User: The target is a sensor histidine kinase from Actinomyces, possibly just one domain of it.

Target sequence: MSDDVAAAGFDVVFRRVGQDAPSRLQATTLSRAAREMGANIVRHADRARPVTLTLTLGPDVIRLVSTNGIAEDAPRLPRSGTGIVGMRERLAAIEGTLTTLAEDGAWMVAATIPLDPPRPTPLERIP

Starting binder: SFEEIVEIYREILEEFDGYSSVRVEMEDGQLVLTLVLDASPDESDRRLLEKAIEFFDSLLERLSR

Here is the predicted structure of the unmutated complex.
Amino acid sequence: MSDDVAAAGFDVVFRRVGQDAPSRLQATTLSRAAREMGANIVRHADRARPVTLTLTLGPDVIRLVSTNGIAEDAPRLPRSGTGIVGMRERLAAIEGTLTTLAEDGAWMVAATIPLDPPRPTPLERIP
Amino acid sequence: SFEEIVEIYREILEEFDGYSSVRVEMEDGQLVLTLVLDASPDESDRRLLEKAIEFFDSLLERLSR
């Protein structure tokens, strides 16, 4: 009885259905990206800046970010052996994105994989 | 789930105990693991990087479904 009053036009769906669990393919793709980012760190690091590698586990996204300093001779295109093009293609295939940025003497690569957003179940949406 | 994230946080603290180059934070339902290395990583930094990558791989596989 009183529980039906709370369903007046609002979704009571909890955002817990599958949103914090990557698929096996998403996990494999991020693991390959992490290994390629690690190789890039060793290959391209500049003495001017510390190197960082950051993994973020959020409720609707998993993000892996690397930063390092860049030398003046760094090309605008992905470097040989970095696999930036391959990483971008693999992430795009699973609805992820690869973002790169060169700014203030720093090179950043960010891989982002969306997790399923929470959505109402059909039974819980019926007021 | 919050409980899973707290458990992972504890595992990271155990796995990377003694490494000042590793930081773990929990904020607003997010778990953030950051590895900070020298600008020119030496052999021990490279081993730590490999350890962190292998930990990421294992963690992602365990979380996947």

Expert: Every structure and outcome here is a computed prediction, with no laboratory measurement behind it.

User: The first variant combines G29A, D57K and E61R. Binder Gly29 grazes target Leu57 to Pro59, binder Asp57 hydrogen-bonds to target Ser31 and forms a salt bridge with Arg35, and binder Glu61 has no lasting contact. Would these substitutions change predicted binding relative to the start?

Expert: Yes, it is predicted to weaken, so the start remains the running best. The pose shifts, and the new lysine rests against target Ser31, close to Arg35. Trading a salt bridge for repulsion is a likely cause, though the substitutions are not separated.

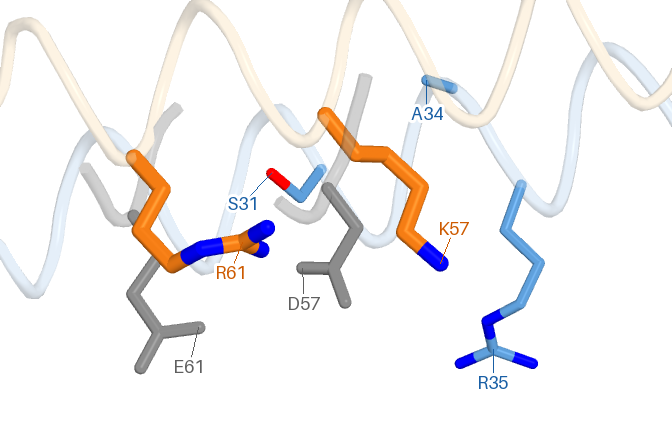
D57K and E61R with target Ser31, Ala34 and Arg35; old side chains are gray, new ones orange and target residues blue. In every panel, a dashed line is a polar contact in that particular model; the text follows the consensus of the predictions, so the two can differ.

User: Binder Leu33, in the second strand, makes a backbone hydrogen bond with target Leu55. Describe how the L33M variant is expected to bind.

Expert: It is predicted to bind more tightly, and becomes the running best. The backbone bond persists, and neighboring binder Thr34 gains a hydrogen bond to target Thr54. Flexible methionine may let the paired strands settle together better.

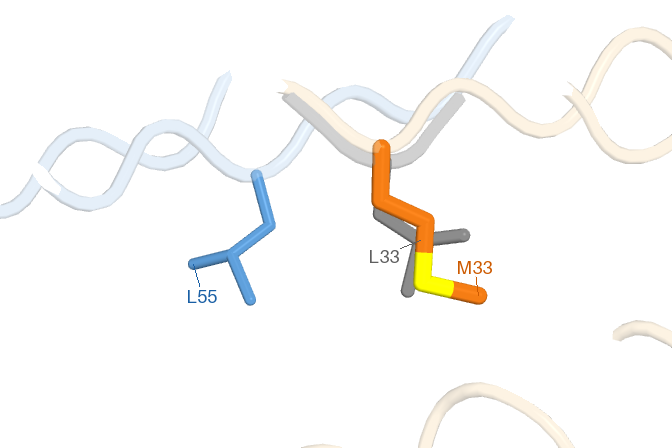
L33M beside target Leu55.

User: Binder Leu60, in the second helix, lies against target Ala27, Leu30 and Ile62. What is the expected affinity change for L60F?

Expert: A large predicted decrease, so leucine stays. The ring keeps target Ala27 and Leu30, loses Ile62 and reaches Ser31, Leu55 and Leu64 as the pose shifts. It may be too bulky to fit between the target's helix and strands without displacing the binder.

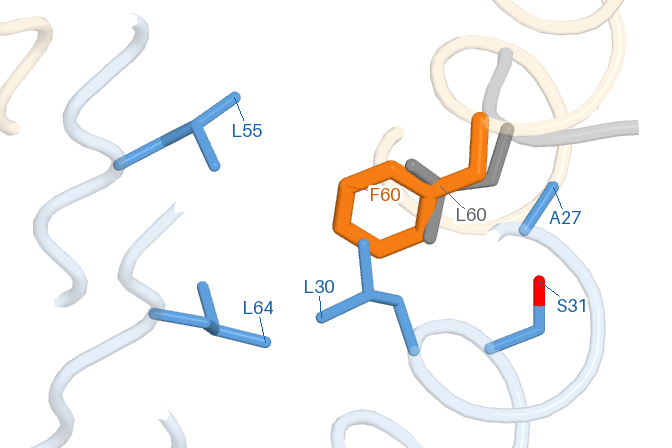
L60F with target Ala27, Leu30, Ser31, Leu55 and Leu64, the old binder overlaid on the new pose.

User: Binder Thr34 hydrogen-bonds to target Thr54, binder Ile53 touches target Ala34 and Arg35, and binder Leu63 meets target Pro22. Claim: the T34H, I53D, L63I variant is a better predicted binder than the running best. Agree or disagree?

Expert: Disagree; it is predicted to bind far worse and is dropped. No reliable placement emerges, so its contacts are unknown. Burying aspartate's charge at a hydrophobic position is one plausible cost, but any of the substitutions could contribute.

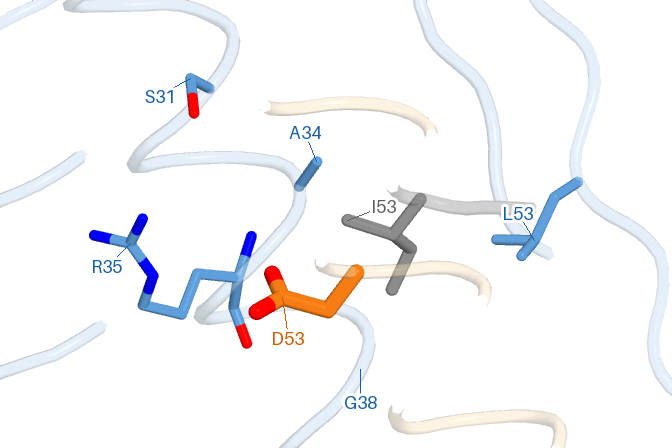
I53D with target Ser31, Ala34, Arg35, Gly38 and Leu53.

User: Binder Ser64, at the end of the second helix, touches target Pro22 and Arg24. Would S64A leave the binder binding any differently?

Expert: Yes, much more weakly in the prediction, so serine stays. Alanine only skims target Pro22, Ser23, Arg24 and Ala27, and binder Ile8 and Leu60 lose contact with target Leu57 and Ile62, respectively. The hydroxyl may help seat the helix end, though the contacts hardly explain so large a loss.

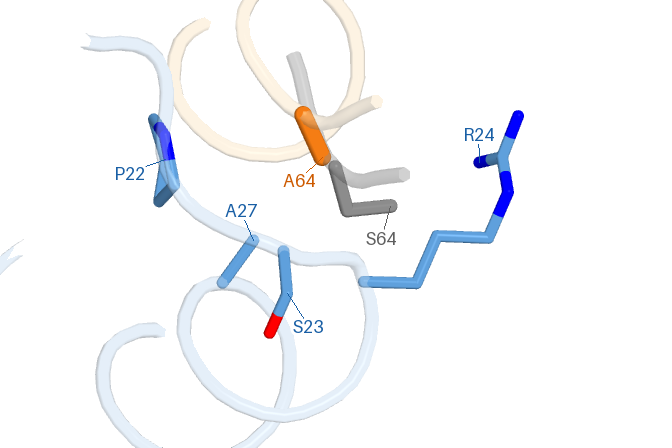
S64A with target Pro22, Ser23, Arg24 and Ala27, the old binder overlaid on the new pose.

User: Next are I5Y, L37W and S40R. Binder Ile5 and Ser40 graze target Leu57 and Arg47, respectively, and binder Leu37 bonds backbone to backbone with target Val51. How does this variant compare with the running best?

Expert: Its modelled binding is far weaker, and it is set aside. Tyrosine reaches target Gly9 and Val12, while tryptophan keeps the backbone bond and leans on Val51. Arginine hydrogen-bonds to the backbone of target Arg47 but sits near its positive charge, and binder Ala39 loses target Ala48 and Arg49. Repulsion or crowding at this loop may outweigh the gains.

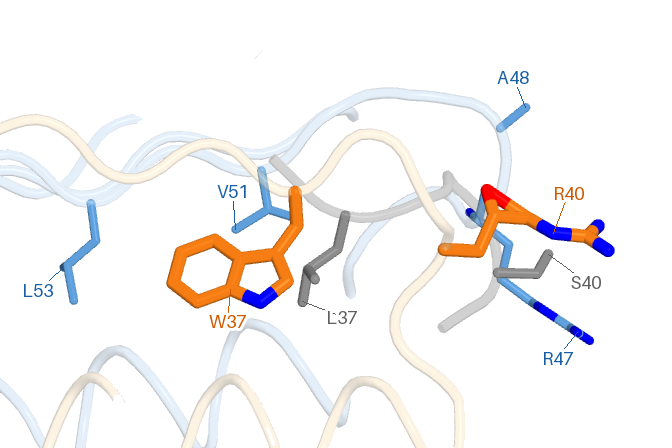
S40R and L37W with target Arg47, Ala48, Val51 and Leu53.

User: Binder Leu49 touches target Gly38 and Ile41, while binder Ile53 and Asp57 cover target Ser31, Ala34 and Arg35. What affinity change is expected for L49M, I53N and D57T together?

Expert: A large decrease is predicted, so none is kept. The binder has no dependable modelled position. Losing both a hydrophobic side chain and the acidic partner of target Arg35 probably undermines the contact between the helices.

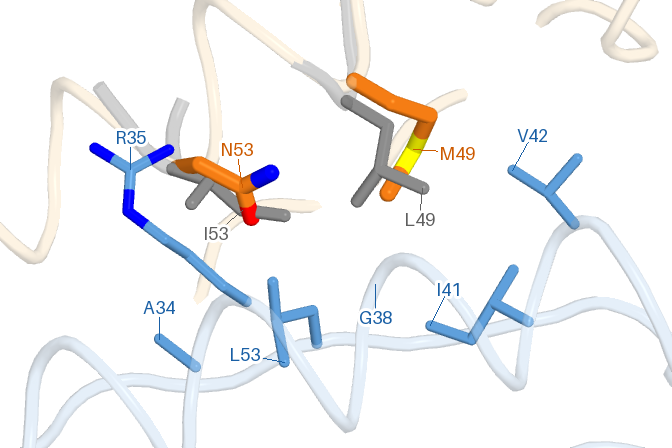
L49M and I53N overlaid on the earlier pose, with target Ala34, Arg35, Gly38 and Ile41.

User: Binder Leu31 touches target Leu57 and bonds to its backbone; binder Leu49 and Ile53 face the target helix from Ala34 to Ile41. Claim: L31I, L49A and I53F together improve predicted binding. Agree or disagree?

Expert: Disagree; predicted binding is far worse, and the running best stands. Isoleucine keeps the backbone bond, alanine scarcely reaches target Ile41, and phenylalanine spreads across target Ala34, Met37, Gly38, Ile41, Leu53 and Ser66. The pose shifts, suggesting that added bulk at one helical turn does not make up for bulk removed at another.

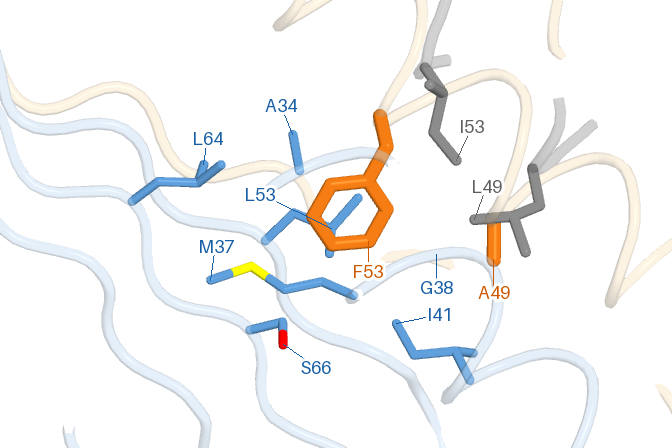
I53F and L49A with target Ala34, Met37, Gly38, Ile41 and Leu53.

User: Binder Leu37 pairs with target Val51 through its backbone. Would L37G make any difference?

Expert: Yes, computed binding is far weaker, so leucine remains. No trustworthy arrangement of the complex emerges. Glycine can make the same backbone bond, but its flexibility and missing side chain may destabilize the strand.

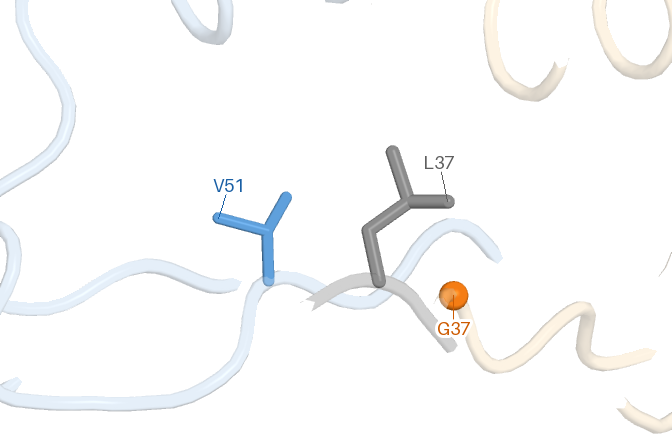
L37G overlaid on the earlier pose, beside target Val51.

User: Binder Phe56, in the second helix, rests on target Leu53, Leu55 and Leu64. Describe the expected binding of F56M against the running best.

Expert: It is predicted to be tighter, and F56M is carried forward with L33M. Methionine keeps target Leu53 and Leu55 but gives up Leu64, while binder Ile5 gains contact with target Leu57. A pliable hydrophobic chain may suit this leucine surface better than a rigid ring.

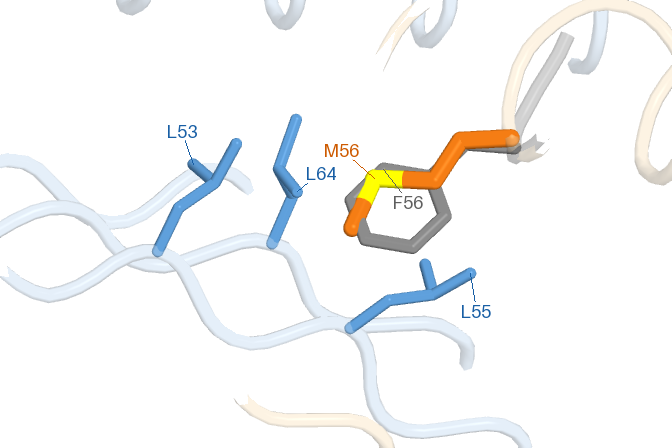
F56M with target Leu53, Leu55 and Leu64.

User: Binder Pro41 grazes target Ala45, and binder Asp57 engages target Ser31 and Arg35. Binder Arg65 forms a salt bridge with target Asp20, touches Ala21 and makes backbone bonds with Pro22 and Arg24. What is the expected affinity change for P41L, D57E and R65Q?

Expert: A predicted increase, making this the running best. Leucine lies against target Ile41 and Ala45. Glutamate keeps the salt bridge to target Arg35 and touches Ser31 without the hydrogen bond, and binder Glu50 also pairs with that arginine. Glutamine has no lasting contact. The added hydrophobic contact and charge pairing may outweigh the losses, but no substitution can be credited alone.

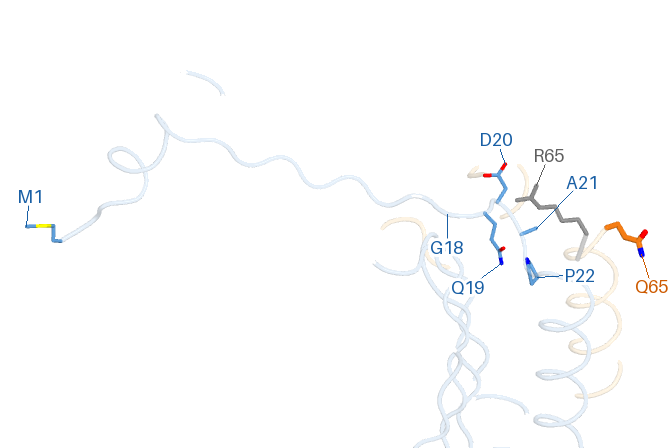
R65Q with target Gly18, Gln19, Asp20, Ala21 and Pro22.

User: Binder Arg46 now only brushes target Val42. Claim: R46Q is a better predicted binder. Agree or disagree?

Expert: Disagree; predicted binding is about equal, so arginine stays. Glutamine sits more firmly against target Val42, but that contact appears to add little.

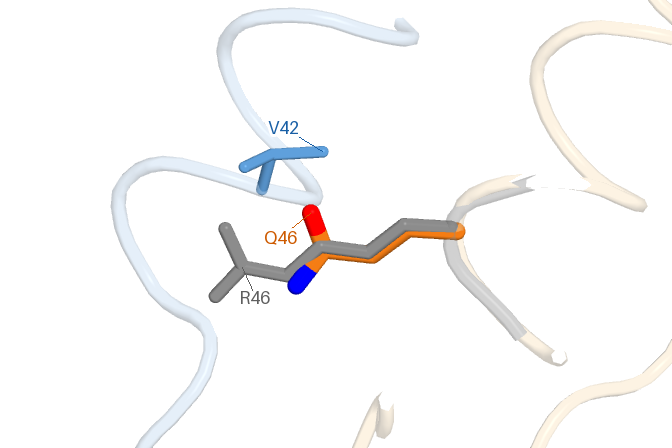
R46Q beside target Val42.

User: Binder Ile53 now touches target Ala34, Arg35 and Leu53. Would I53V alter binding?

Expert: Yes, it is predicted to weaken greatly, and isoleucine is retained. Valine keeps target Ala34 and Arg35 but no longer reaches Leu53. Being one carbon smaller, it probably leaves a gap between the target's helix and strand.

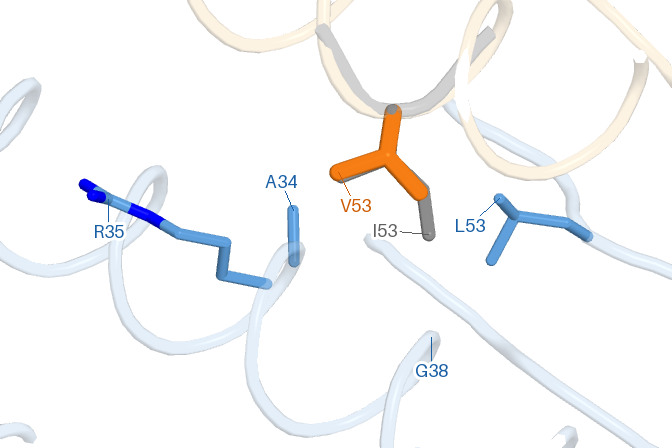
I53V with target Ala34, Arg35, Gly38 and Leu53, the old binder overlaid on the new pose.

User: Binder Val32 lightly contacts target Thr54, Leu55 and Thr56. Describe how the V32Q variant compares with the running best.

Expert: Its computed binding is much weaker, so it is dropped. Glutamine skims target Leu55 and Thr56, the pose moves, and binder Leu41 loses target Ile41. Valine favors strand geometry, so its role may be to hold the pairing strand in shape.

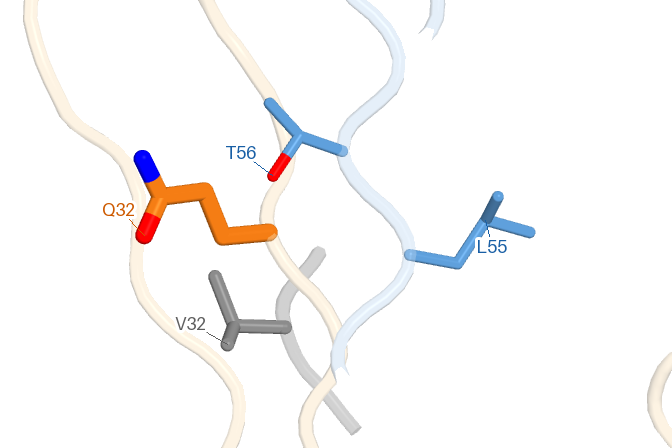
V32Q with target Leu55 and Thr56, the old binder overlaid on the new pose.

User: Binder Leu37 still shares a backbone bond with target Val51. What affinity change is expected for L37I?

Expert: A large predicted decrease, so leucine stays. The bond survives, but the binder shifts and its Ile53 loses target Leu53. Branching nearer the backbone may disturb the surrounding packing, even with size unchanged.

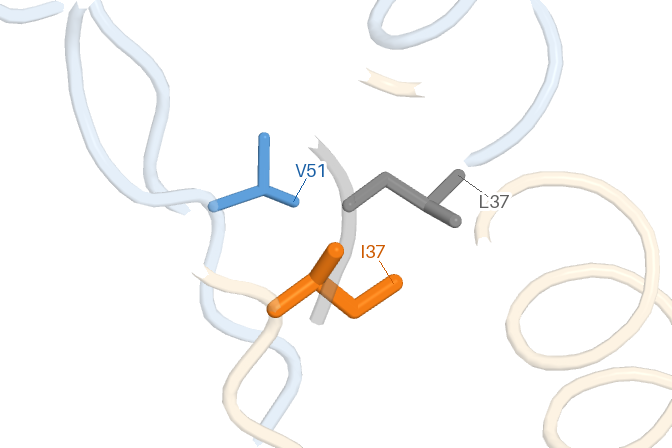
L37I beside target Val51.

User: Binder Leu31 pairs with target Leu57, binder Val32 grazes target Thr54 to Thr56, and binder Glu50 forms a salt bridge with target Arg35. Claim: L31Y, V32L and E50D together improve predicted binding. Agree or disagree?

Expert: Disagree; the variant is predicted to bind far worse and is discarded. Its placement is too uncertain to read contacts from. Larger side chains might distort the strand, and the shorter acid might fall short of target Arg35.

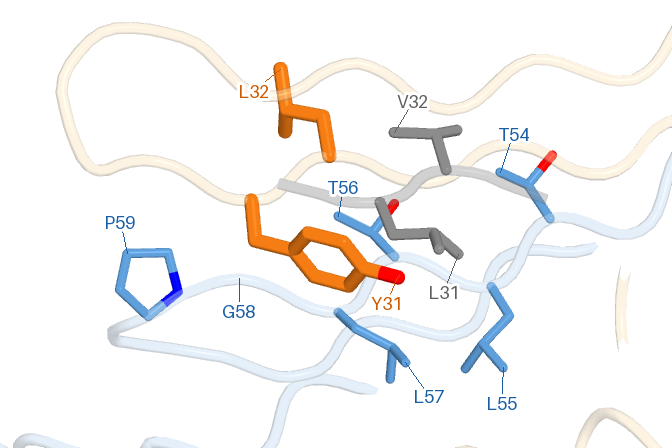
L31Y and V32L overlaid on the earlier pose, with target Thr54 through Pro59.

User: Binder Ile5 brushes target Leu57, binder Ile53 meets target Ala34, Arg35 and Leu53, and binder Leu60 touches target Ala27 and Leu30. Would I5V, I53L and L60Y change binding?

Expert: Yes, modelled binding is far weaker, and the running best is unchanged. No convincing bound arrangement emerges. Tyrosine may crowd the site as phenylalanine seems to, though the accompanying substitutions could also matter.

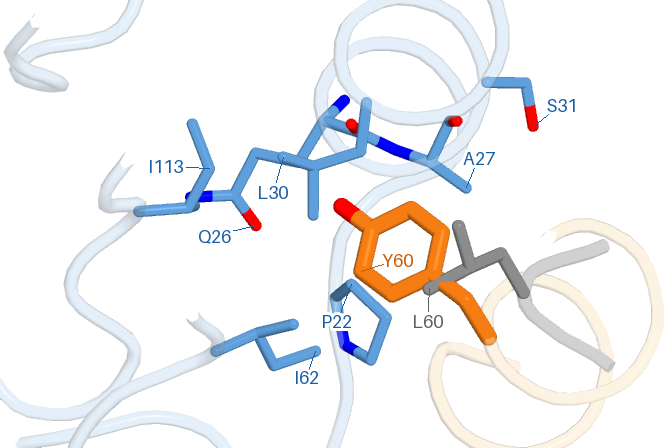
L60Y overlaid on the earlier pose, with target Ala27, Leu30, Ser31 and Ile62.

User: Which design is best overall?

Expert: The one carrying L33M, P41L, F56M, D57E and R65Q. It is predicted to bind far better than the start, with a confidently modelled interface.

Final binder: SFEEIVEIYREILEEFDGYSSVRVEMEDGQLVMTLVLDASLDESDRRLLEKAIEFMESLLERLSQ

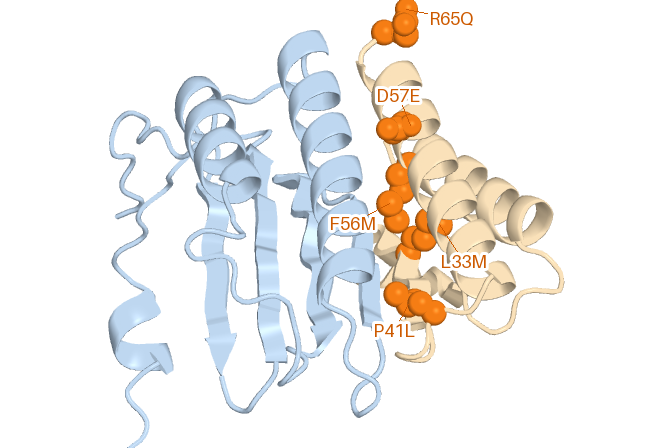
The final complex, with the target pale blue, the binder pale orange and side chains that differ from the start as orange spheres.

User: What does this target want from a binder?

Expert: The predictions favor a strand whose residues 31, 33, 35 and 37 pair through the backbone with target Leu57, Leu55, Leu53 and Val51. Side chains matter there too: binder Val32, Met33 and Leu37 fare best among those tried.

On the binder's second helix, they favor nonaromatic hydrophobic residues: Leu49 against target Ile41, Ile53 spanning target Ala34 and Leu53, Met56 on the target's strand leucines, and Leu60 against target Ala27 and Leu30. Serine is preferred to alanine at binder position 64. Acids at binder positions 50 and 57 facing target Arg35, and leucine at binder position 41, also look favorable, though only combined substitutions support them.

The predictions argue against an aromatic ring at binder position 60, a shorter side chain at 53, and glycine or isoleucine at 37. Less certainly, they disfavor polar residues at binder position 53 and positive charges near target Arg35 or Arg47.